Reshaping an antibody against the RimM PRC barrel domain

The starting design is an antibody Fv that lays its heavy chain (HC) and light chain (LC) loops across the PRC barrel domain of the ribosome maturation factor RimM from Neisseria gonorrhoeae. Every structure is a model, and every verdict on binding comes from a prediction about the interface, with nothing measured.

Target: EDEYYWADLVGMTVVNKDDTVLGKVSNLMETGANDVLMIDGEHGQILIPFVSQYIETVDTGSKTITADWGLDY

Starting design: VH: QVQLQESGPGLVKPSETLSLTCTVSGSISKEDRWHWVRQPPGKGLEGLGVIFGGDIAFYNSALMSRVTISKDNSKSQVSLKMSSLTAADTAVYYCARTYGYRGMDVWGQGTTVTVSS VL: DIQMTQSPSSLSASLGDRVTISCSASQGINRYLNWYQQKPDGTVKLLIYYTSKLQSGVPSRFSGSGSGTDYTLTISSLQPEDIATYYCQQSLSPPLTFGGGTKLEIK

Predicted starting complex, target first:
């Protein structure tokens, strides 16, 4: 993962690998080395660690984060 | 389908370190988050902390100097260590799971820990 | 940490009664509020998440509402199996904090 400033991530749209919109980044929980994205979604908050295990791409041009994150409807 | 079972010592001496294990059975997802929650006798529920994938953990601020939560995916286990025990740490200890945007939707049965000299 | 205050701390009601339990947060929690039921044997289960969404398997007599700092759990018609202690919990940010609990008894 490339390093990103916190302010650059807030407001980005998060989608999963199936192009389903998970929500928008509202805030981060900082741990120093690794942060957790706080995502406001239609059905509630989703918390995704900002690490390569979960984060596929971060496209600052389109303001889109693609996450490897399954939904259980 | 997911089941949680806490295990560890029932009686521990003051100043020692508590070690508890939560064994997870059934379907496990990388989206799962694992919590430890305790309940002192006659009192309410108190969250101790949560561990995410990537071994990222957040702790109750009053206890964070004494609490460590870890997990071992190969054994399907989540562990709690709490140092410098006092009688105030006597409680039932629960592990619990959060999936996605839901609350703690799966709970263990709890294990009683008594801290006594 | 966000403090959660529940009222009442205990409640006695008759079968069939409508029961209302209140939960107040020390700051706005944007509807990130869950409700849990703890049976007398210590078993805990999730009832409601995100203020008003029923967990799978929870009877429809349970409902939740609220916004900002103030939230409510309602049981529309009290049943014998509803004897329990009820906890609210904010899920806006860790550490996740619980209310002090409301013990519900049947008179």
């Amino acid at each position: 993962e490339d390093e990103y400033y916190w302010a650059d991530l807030v407001g980005m749209t998060v989608v999963n690998k199936d192009d389903t919109v998970l929500g928008k980044v509202s805030n981060l929980m900082e741990t120093g080395a690794n942060d957790v994205l706080m995502i406001d979604g239609e059905h509630g908050q989703i918390l995704i660690p900002f690490v390569s295990q979960y984060i596929e791409t971060v496209d600052t041009g389109s303001k889109t984060i693609t996450a490897d994150w399954g939904l259980d409807y | 389908q997911v089941q949680l079972q806490e295990s560890g010592p029932g009686l521990v001496k003051p100043s020692e370190t508590l070690s508890l294990t939560c064994t997870v059975s059934g379907s496990i997802s990388k989206e799962d988050r694992w919590h430890w929650v305790r309940q002192p006798p006659g009192k309410g529920l108190e969250g101790l902390g949560v561990i995410f994938g990537g071994d990222i953990a957040f702790y109750n601020s009053a206890l964070m100097s004494r609490v460590t939560i870890s997990k071992d995916n190969s054994k399907s286990q989540v562990s709690l260590k709490m140092s410098s025990l006092t009688a105030a740490d006597t409680a039932v200890y629960y592990c619990a799971r959060t999936y996605g945007y839901r609350g703690m939707d799966v709970w263990g049965q709890g294990t009683t820990v008594t801290v006594s000299s | 940490d966000i403090q959660m205050t529940q009222s009442p701390s205990s409640l006695s009601a008759s079968l069939g009664d409508r029961v209302t339990i209140s939960c107040s947060a020390s700051q706005g929690i944007n509807r990130y509020l869950n409700w849990y039921q703890q049976k007398p044997d210590g078993t805990v289960k999730l009832l409601i998440y995100y203020t008003s969404k029923l967990q799978s398997g929870v009877p429809s007599r349970f409902s939740g509402s609220g916004s900002g700092t103030d939230y409510t759990l309602t049981i529309s018609s009290l049943q014998p199996e509803d004897i329990a202690t009820y906890y609210c919990q904010q899920s806006l940010s860790p550490p996740l904090t619980f209310g002090g609990g409301t013990k519900l008894e049947i008179k």

Numbering runs sequentially along each chain rather than by an antibody scheme. Binder residues carry HC or LC; all others belong to the target.

CDR-H1 meets the target around Tyr54, Asp68 and Trp69, while CDR-H2 covers a largely nonpolar patch that includes Met29, Val36, Leu47 and Pro49. CDR-H3 reaches His43 and Asp72, and the LC lies along the stretch from Asp40 to Gln45. The starting design is our first running best.

1. HC Glu31, in CDR-H1, rests against Trp69 and hydrogen bonds to the Gly70 backbone. What would you expect HC Glu31Thr to do to binding? Probably weaken it, according to the prediction. The mutant has no reliable pose, but threonine may simply be too short to reach the backbone that glutamate holds.

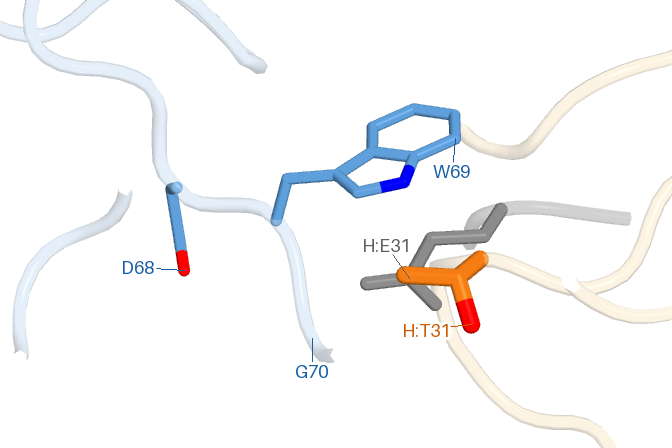
HC Glu31Thr near Asp68, Trp69 and Gly70, with the old side chain gray, the new one orange and target residues blue. Each close-up shows one of several predicted models, with close polar atoms joined by dashes; some don't hold up in repeat predictions, and the text doesn't count them.

2. HC Gly53, in CDR-H2, only grazes Pro49, Gln53 and Tyr54. Would HC Gly53Leu make a stronger or a weaker candidate? Much weaker, the model suggests, and it cannot place the mutant with confidence. A bulky side chain may be hard to accommodate here with the surrounding residues as they are.

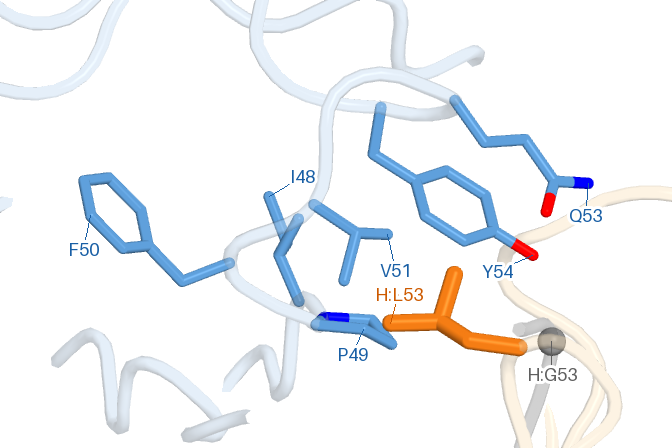
HC Gly53Leu laid onto the earlier design's pose, near Pro49, Gln53 and Tyr54.

3. HC Phe52 in CDR-H2 sits on Leu47 and Pro49, while HC Tyr101 in CDR-H3 lies against His43 and Gly44 and bonds to the Asp72 backbone. In the model, do HC Phe52Tyr and HC Tyr101His together tighten or loosen the complex? They loosen it, and the pose becomes uncertain. An added hydroxyl on a nonpolar patch could be responsible, as could the shorter CDR-H3 ring.

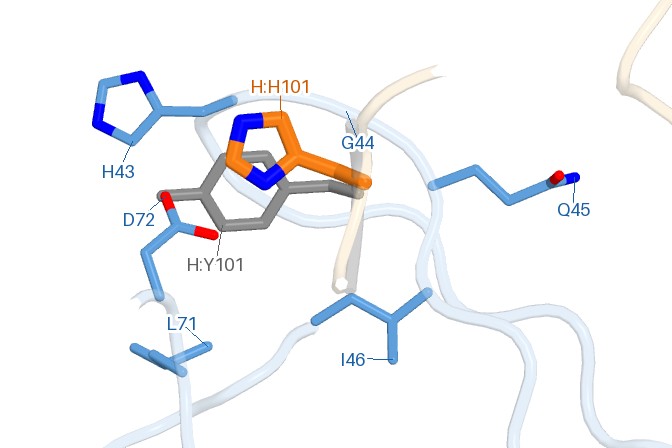
HC Tyr101His near His43, Gly44 and Asp72.

4. HC Arg33, in CDR-H1, leans on Leu47, and HC Gly53 skims the target. How would you characterise HC Arg33Gln combined with HC Gly53Leu? Predicted binding is essentially unchanged, so the running best stays. The glutamine hardly reaches Leu47, the leucine settles against Gln53 and Tyr54, and HC Gly54 loses its backbone bond to Gln53. Removing the arginine apparently makes the leucine tolerable, perhaps by letting the loops shift.

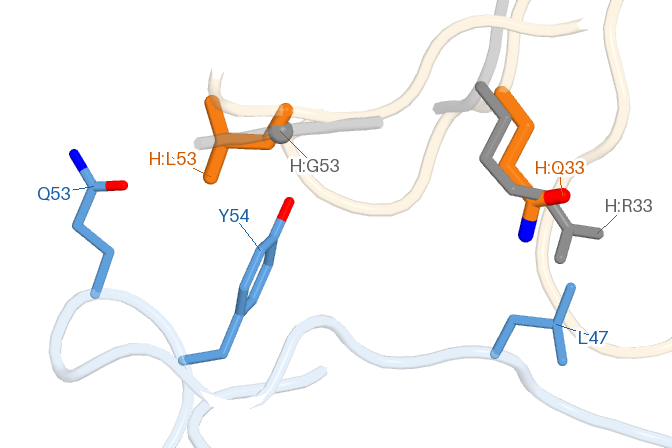
HC Gly53Leu and HC Arg33Gln with Leu47, Gln53 and Tyr54.

5. LC Tyr49 is a framework residue that just brushes His43. What should LC Tyr49Arg do to binding, if anything? It is predicted to weaken it greatly, leaving no dependable pose. So slight a contact does not explain this; the ring may instead support the neighbouring loops.

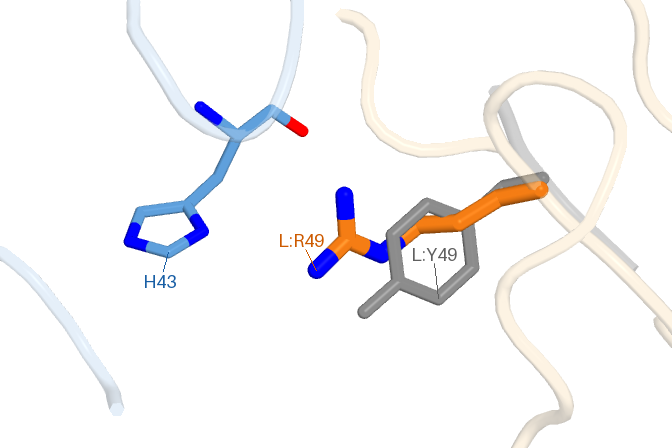
LC Tyr49Arg laid onto the earlier design's pose, beside His43.

6. HC Lys30, in CDR-H1, forms a salt bridge with Asp68 and both packs against Tyr54 and bonds to it through its backbone. HC Gly53 grazes the target, as LC Ser91 in CDR-L3 does at Gln45. Is a mutant with HC Lys30Tyr, HC Gly53Ala and LC Ser91Gly a stronger or a weaker candidate? Far weaker, by prediction, with no settled pose. Tyrosine cannot make the salt bridge, a plausible cost, although the three replacements cannot be separated.

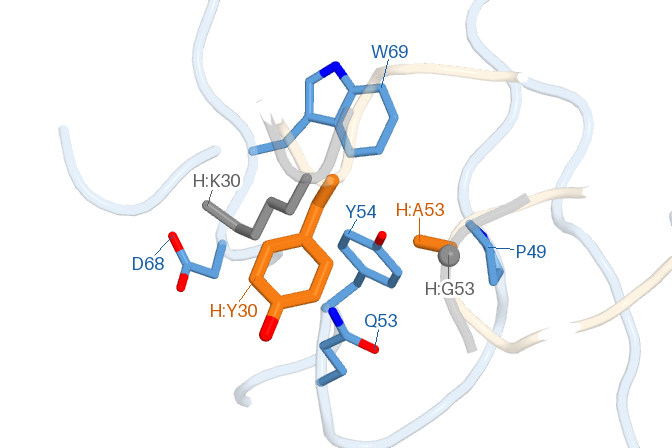
HC Lys30Tyr and HC Gly53Ala laid onto the earlier design's pose, near Pro49, Tyr54 and Asp68.

7. In CDR-H2, HC Phe52 covers Leu47 and Pro49, and HC Phe58 covers Met29, Thr31 and Val36. Do HC Phe52Gln and HC Phe58Tyr tighten or loosen the modelled complex? They loosen it severely, and no convincing arrangement emerges. Both bring polar groups to a mostly greasy surface, which probably repays little of the cost of stripping away their water.

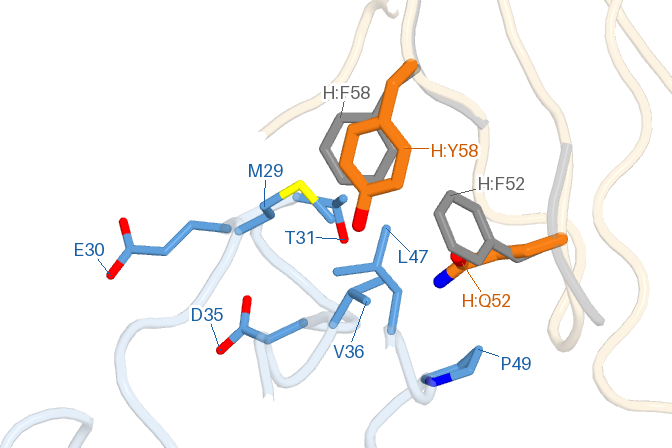
HC Phe58Tyr and HC Phe52Gln laid onto the earlier design's pose, near Met29, Val36, Leu47 and Pro49.

8. HC Ser29, in CDR-H1, has no consistent contact with the target. How would you describe the outcome of HC Ser29Tyr? Predicted binding improves, and this mutant becomes the running best. The new ring packs against Tyr73, which HC Glu31 now also touches and hydrogen bonds to. HC Tyr99 moves from Asp72 to Leu71, and HC Gly54 loses its bond to Gln53. The likely gain is a firmer hold on the end of the target chain.

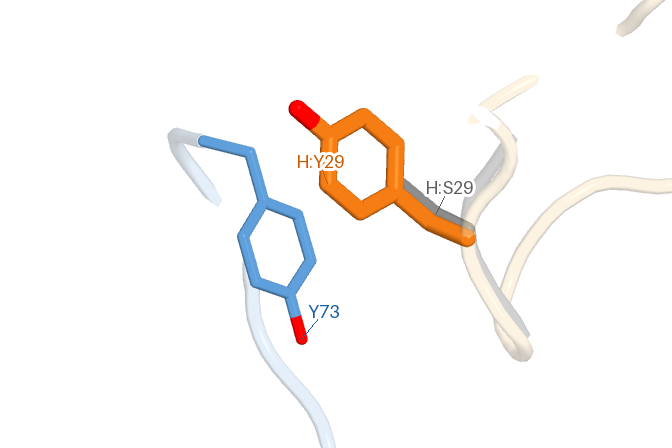
HC Ser29Tyr with Tyr73.

9. LC Leu92, in CDR-L3, hydrogen bonds to Gln45 through its backbone. What would you expect from LC Leu92Val? Probably no change in binding, the model says, and it is not kept. The bond survives, as suits a contact that needs no particular side chain, although LC Pro94 slips off Leu47.

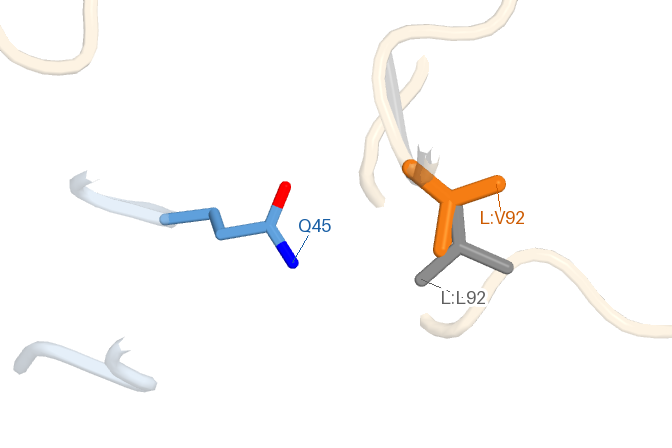
LC Leu92Val with Gln45.

10. HC Tyr29 rests on Tyr73, LC Tyr50 in CDR-L2 lies on His43 and Gly44, and LC Ser93 in CDR-L3 skims Met38. Would HC Tyr29Leu, LC Tyr50Ile and LC Ser93Trp give a stronger or a weaker candidate? A much weaker one, as computed. The tryptophan spreads over Asn27, Met29 and Met38, but the leucine finds no steady partner and the isoleucine scarcely meets His43 and Gly44. HC Glu31 also lets go of Tyr73. The lost aromatic contacts seem to outweigh the added one.

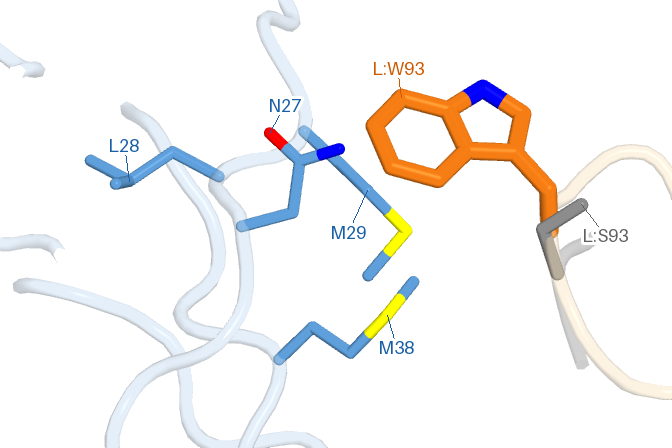
LC Ser93Trp with Asn27, Met29 and Met38.

11. LC Lys53, in CDR-L2, lies against His43. Does LC Lys53Arg tighten or loosen the modelled complex? Neither, to any clear degree, so the lysine stays. Arginine adds hydrogen bonds to His43 and the Glu42 backbone, while HC Tyr99 loses one to the Gly70 backbone. The changes may cancel, or the new bonds may be worth little more than bonds to water.

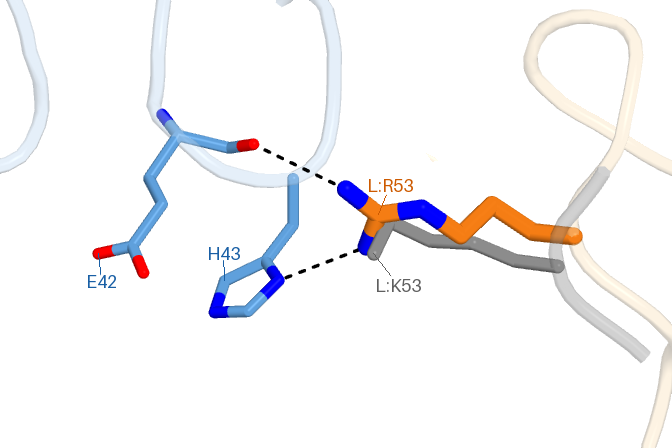
LC Lys53Arg with Glu42 and His43.

12. In the running best, HC Gly53 lightly touches Pro49 and Tyr54. How does HC Gly53Leu fare alongside HC Tyr29? Predicted binding is badly impaired, and the pose is unreliable. HC Arg33 is present here, as in the second mutant, which supports the idea that this leucine depends on its neighbours.

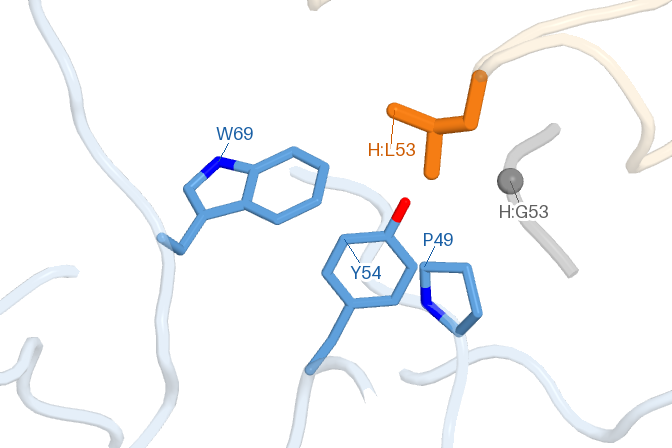
HC Gly53Leu near Pro49, Tyr54 and Trp69.

13. HC Arg33 packs against Leu47, and HC Gly54 in CDR-H2 only brushes Gln53 and Tyr54. What might HC Arg33Tyr with HC Gly54Met do to binding? The prediction is that they strengthen it, and both enter the running best. The tyrosine lies against Leu47 and Trp69 and bonds to the Leu47 backbone, while the methionine covers Gln53 and Tyr54. HC Phe52 takes over Val36 from HC Phe58. Fuller burial of nonpolar surface probably helps, though neither replacement can be credited alone.

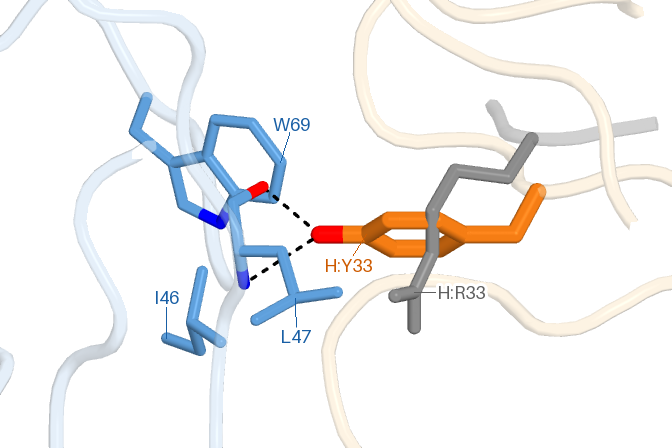
HC Arg33Tyr with Ile46, Leu47 and Trp69.

14. HC Tyr33 holds Leu47 and Trp69, HC Met54 covers Gln53 and Tyr54, and LC Tyr32 in CDR-L1 bonds to Asp40 while lying along Gly44 and Gln45. Do HC Tyr33Asp, HC Met54Phe and LC Tyr32Ser make a stronger or a weaker candidate? Far weaker, it seems from the model, which finds no trustworthy pose. Removing two well-engaged rings and setting a charge beside Leu47 are both likely costs; the phenylalanine's part is unknown.

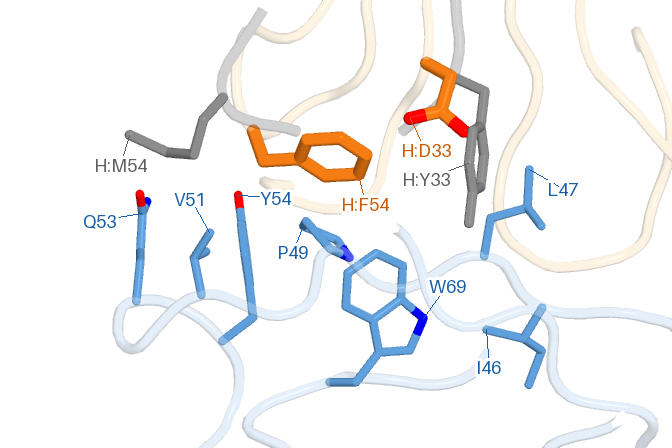
HC Met54Phe and HC Tyr33Asp near Leu47, Gln53, Tyr54 and Trp69.

15. HC Gly53 still makes only glancing contact with Pro49 and Tyr54. In the model, does HC Gly53Asp tighten or loosen the complex? It loosens it. The aspartate touches Tyr54 and hydrogen bonds to it, but HC Lys30 loses its own bond there, HC Tyr33 leaves Trp69 and HC Met54 leaves Gln53. A side chain here appears to win contacts at its neighbours' expense.

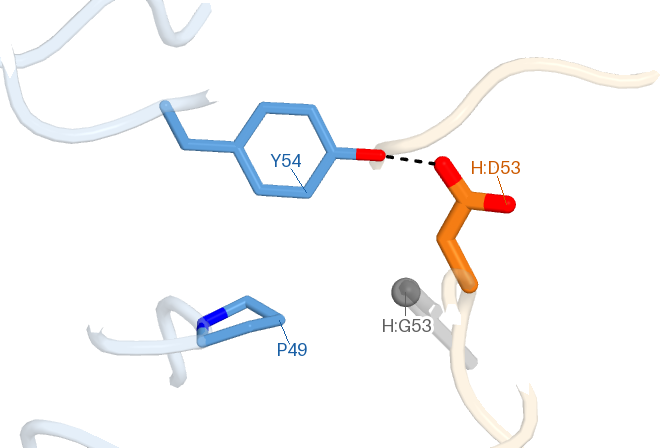
HC Gly53Asp with Pro49 and Tyr54.

16. HC Lys30 engages Tyr54 and pairs with Asp68, while HC Phe58 sits on Met29 and Thr31. How would you characterise HC Lys30Ser together with HC Phe58Gly? Computed binding is greatly impaired. Serine keeps the backbone bond to Tyr54 but gives up the packing and the salt bridge, and glycine hardly reaches Met29 or Thr31. HC Tyr33 also loses its bond to Leu47 and its contact with Trp69. Trimming both side chains probably unsettles the surface between them.

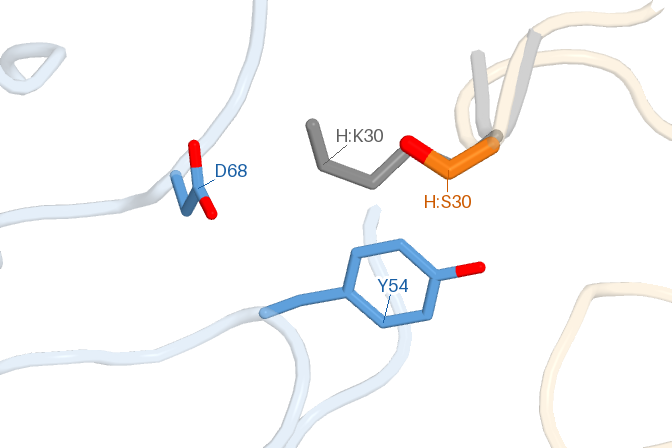
HC Lys30Ser with Tyr54 and Asp68.

17. HC Phe52 now nestles among Val36, Leu47 and Pro49. What would you expect HC Phe52Tyr to do on its own? It is predicted to weaken binding sharply. The ring keeps Leu47 and Pro49 but loses Val36, and HC Met54 comes off Tyr54. Only a hydroxyl has been added, which suggests that this nonpolar site is ill suited to polar groups, in keeping with the earlier mutants carrying tyrosine or glutamine here.

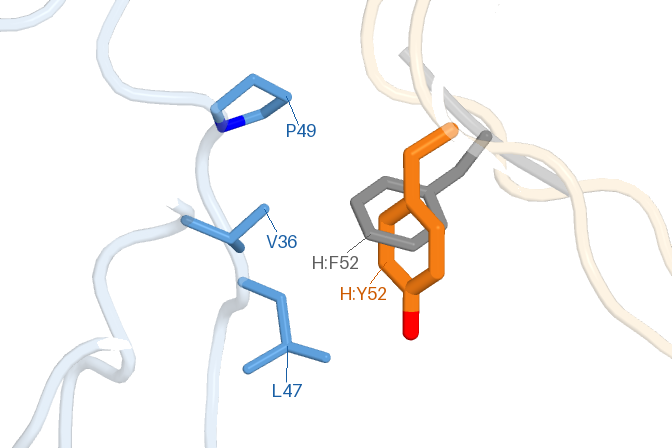
HC Phe52Tyr with Val36, Leu47 and Pro49.

18. HC Met54 lies on Gln53 and Tyr54, HC Tyr99 in CDR-H3 touches Leu71 and Tyr73 and bonds to the Gly70 backbone, and the LC Leu92 backbone bonds to Gln45. Would HC Met54Pro, HC Tyr99His and LC Leu92Gly give a stronger or a weaker candidate? Stronger, by prediction, and all three join the running best. The proline packs on Pro49, the histidine keeps only Tyr73, and the glycine loses the Gln45 bond. HC Tyr101 gains a bond to the Leu22 backbone. The contacts do not clearly explain the gain; proline may stiffen CDR-H2, or smaller side chains may let CDR-H3 settle differently.

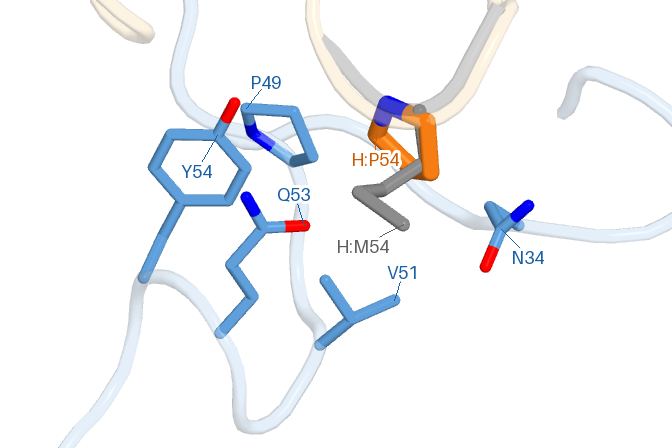
HC Met54Pro near Pro49, Gln53 and Tyr54.

This mutant is the overall best, with a confidently modelled interface and far better predicted binding than the start. It carries HC Ser29Tyr, HC Arg33Tyr, HC Gly54Pro, HC Tyr99His and LC Leu92Gly.

Final design: VH: QVQLQESGPGLVKPSETLSLTCTVSGSIYKEDYWHWVRQPPGKGLEGLGVIFGPDIAFYNSALMSRVTISKDNSKSQVSLKMSSLTAADTAVYYCARTHGYRGMDVWGQGTTVTVSS VL: DIQMTQSPSSLSASLGDRVTISCSASQGINRYLNWYQQKPDGTVKLLIYYTSKLQSGVPSRFSGSGSGTDYTLTISSLQPEDIATYYCQQSGSPPLTFGGGTKLEIK

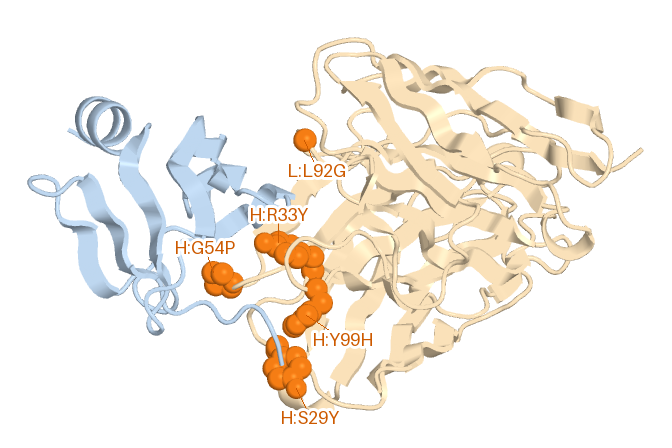
The whole final complex, with the target pale blue, the binder pale orange and side chains that differ from the start shown as orange spheres.

So what does this target want? The predictions favor nonpolar cover over Met29, Val36, Leu47 and Pro49, supplied by HC Phe52, HC Ile56 and HC Phe58. Around it they favor rings: HC Tyr29 against Tyr73, HC Tyr33 against Leu47 and Trp69, and HC Tyr101, LC Tyr32 and LC Tyr50 along the stretch from Asp40 to Ile46. They also favor long charged side chains in CDR-H1, with HC Lys30 paired to Asp68 and HC Glu31 reaching Gly70 and Tyr73. Support is most direct for HC Tyr29, HC Glu31 and HC Phe52, each tested by a single replacement; the rest comes from combined mutants or modelled contacts.

The models discourage polar groups at HC 52, arginine at LC 49 and shrinking the well-packed aromatic side chains named above. Glycine is the safest choice at HC 53, where leucine is tolerated only alongside HC Arg33Gln. LC 53 and LC 92 accept conservative replacements, and an extra hydrogen bond is not in itself enough to improve predicted binding.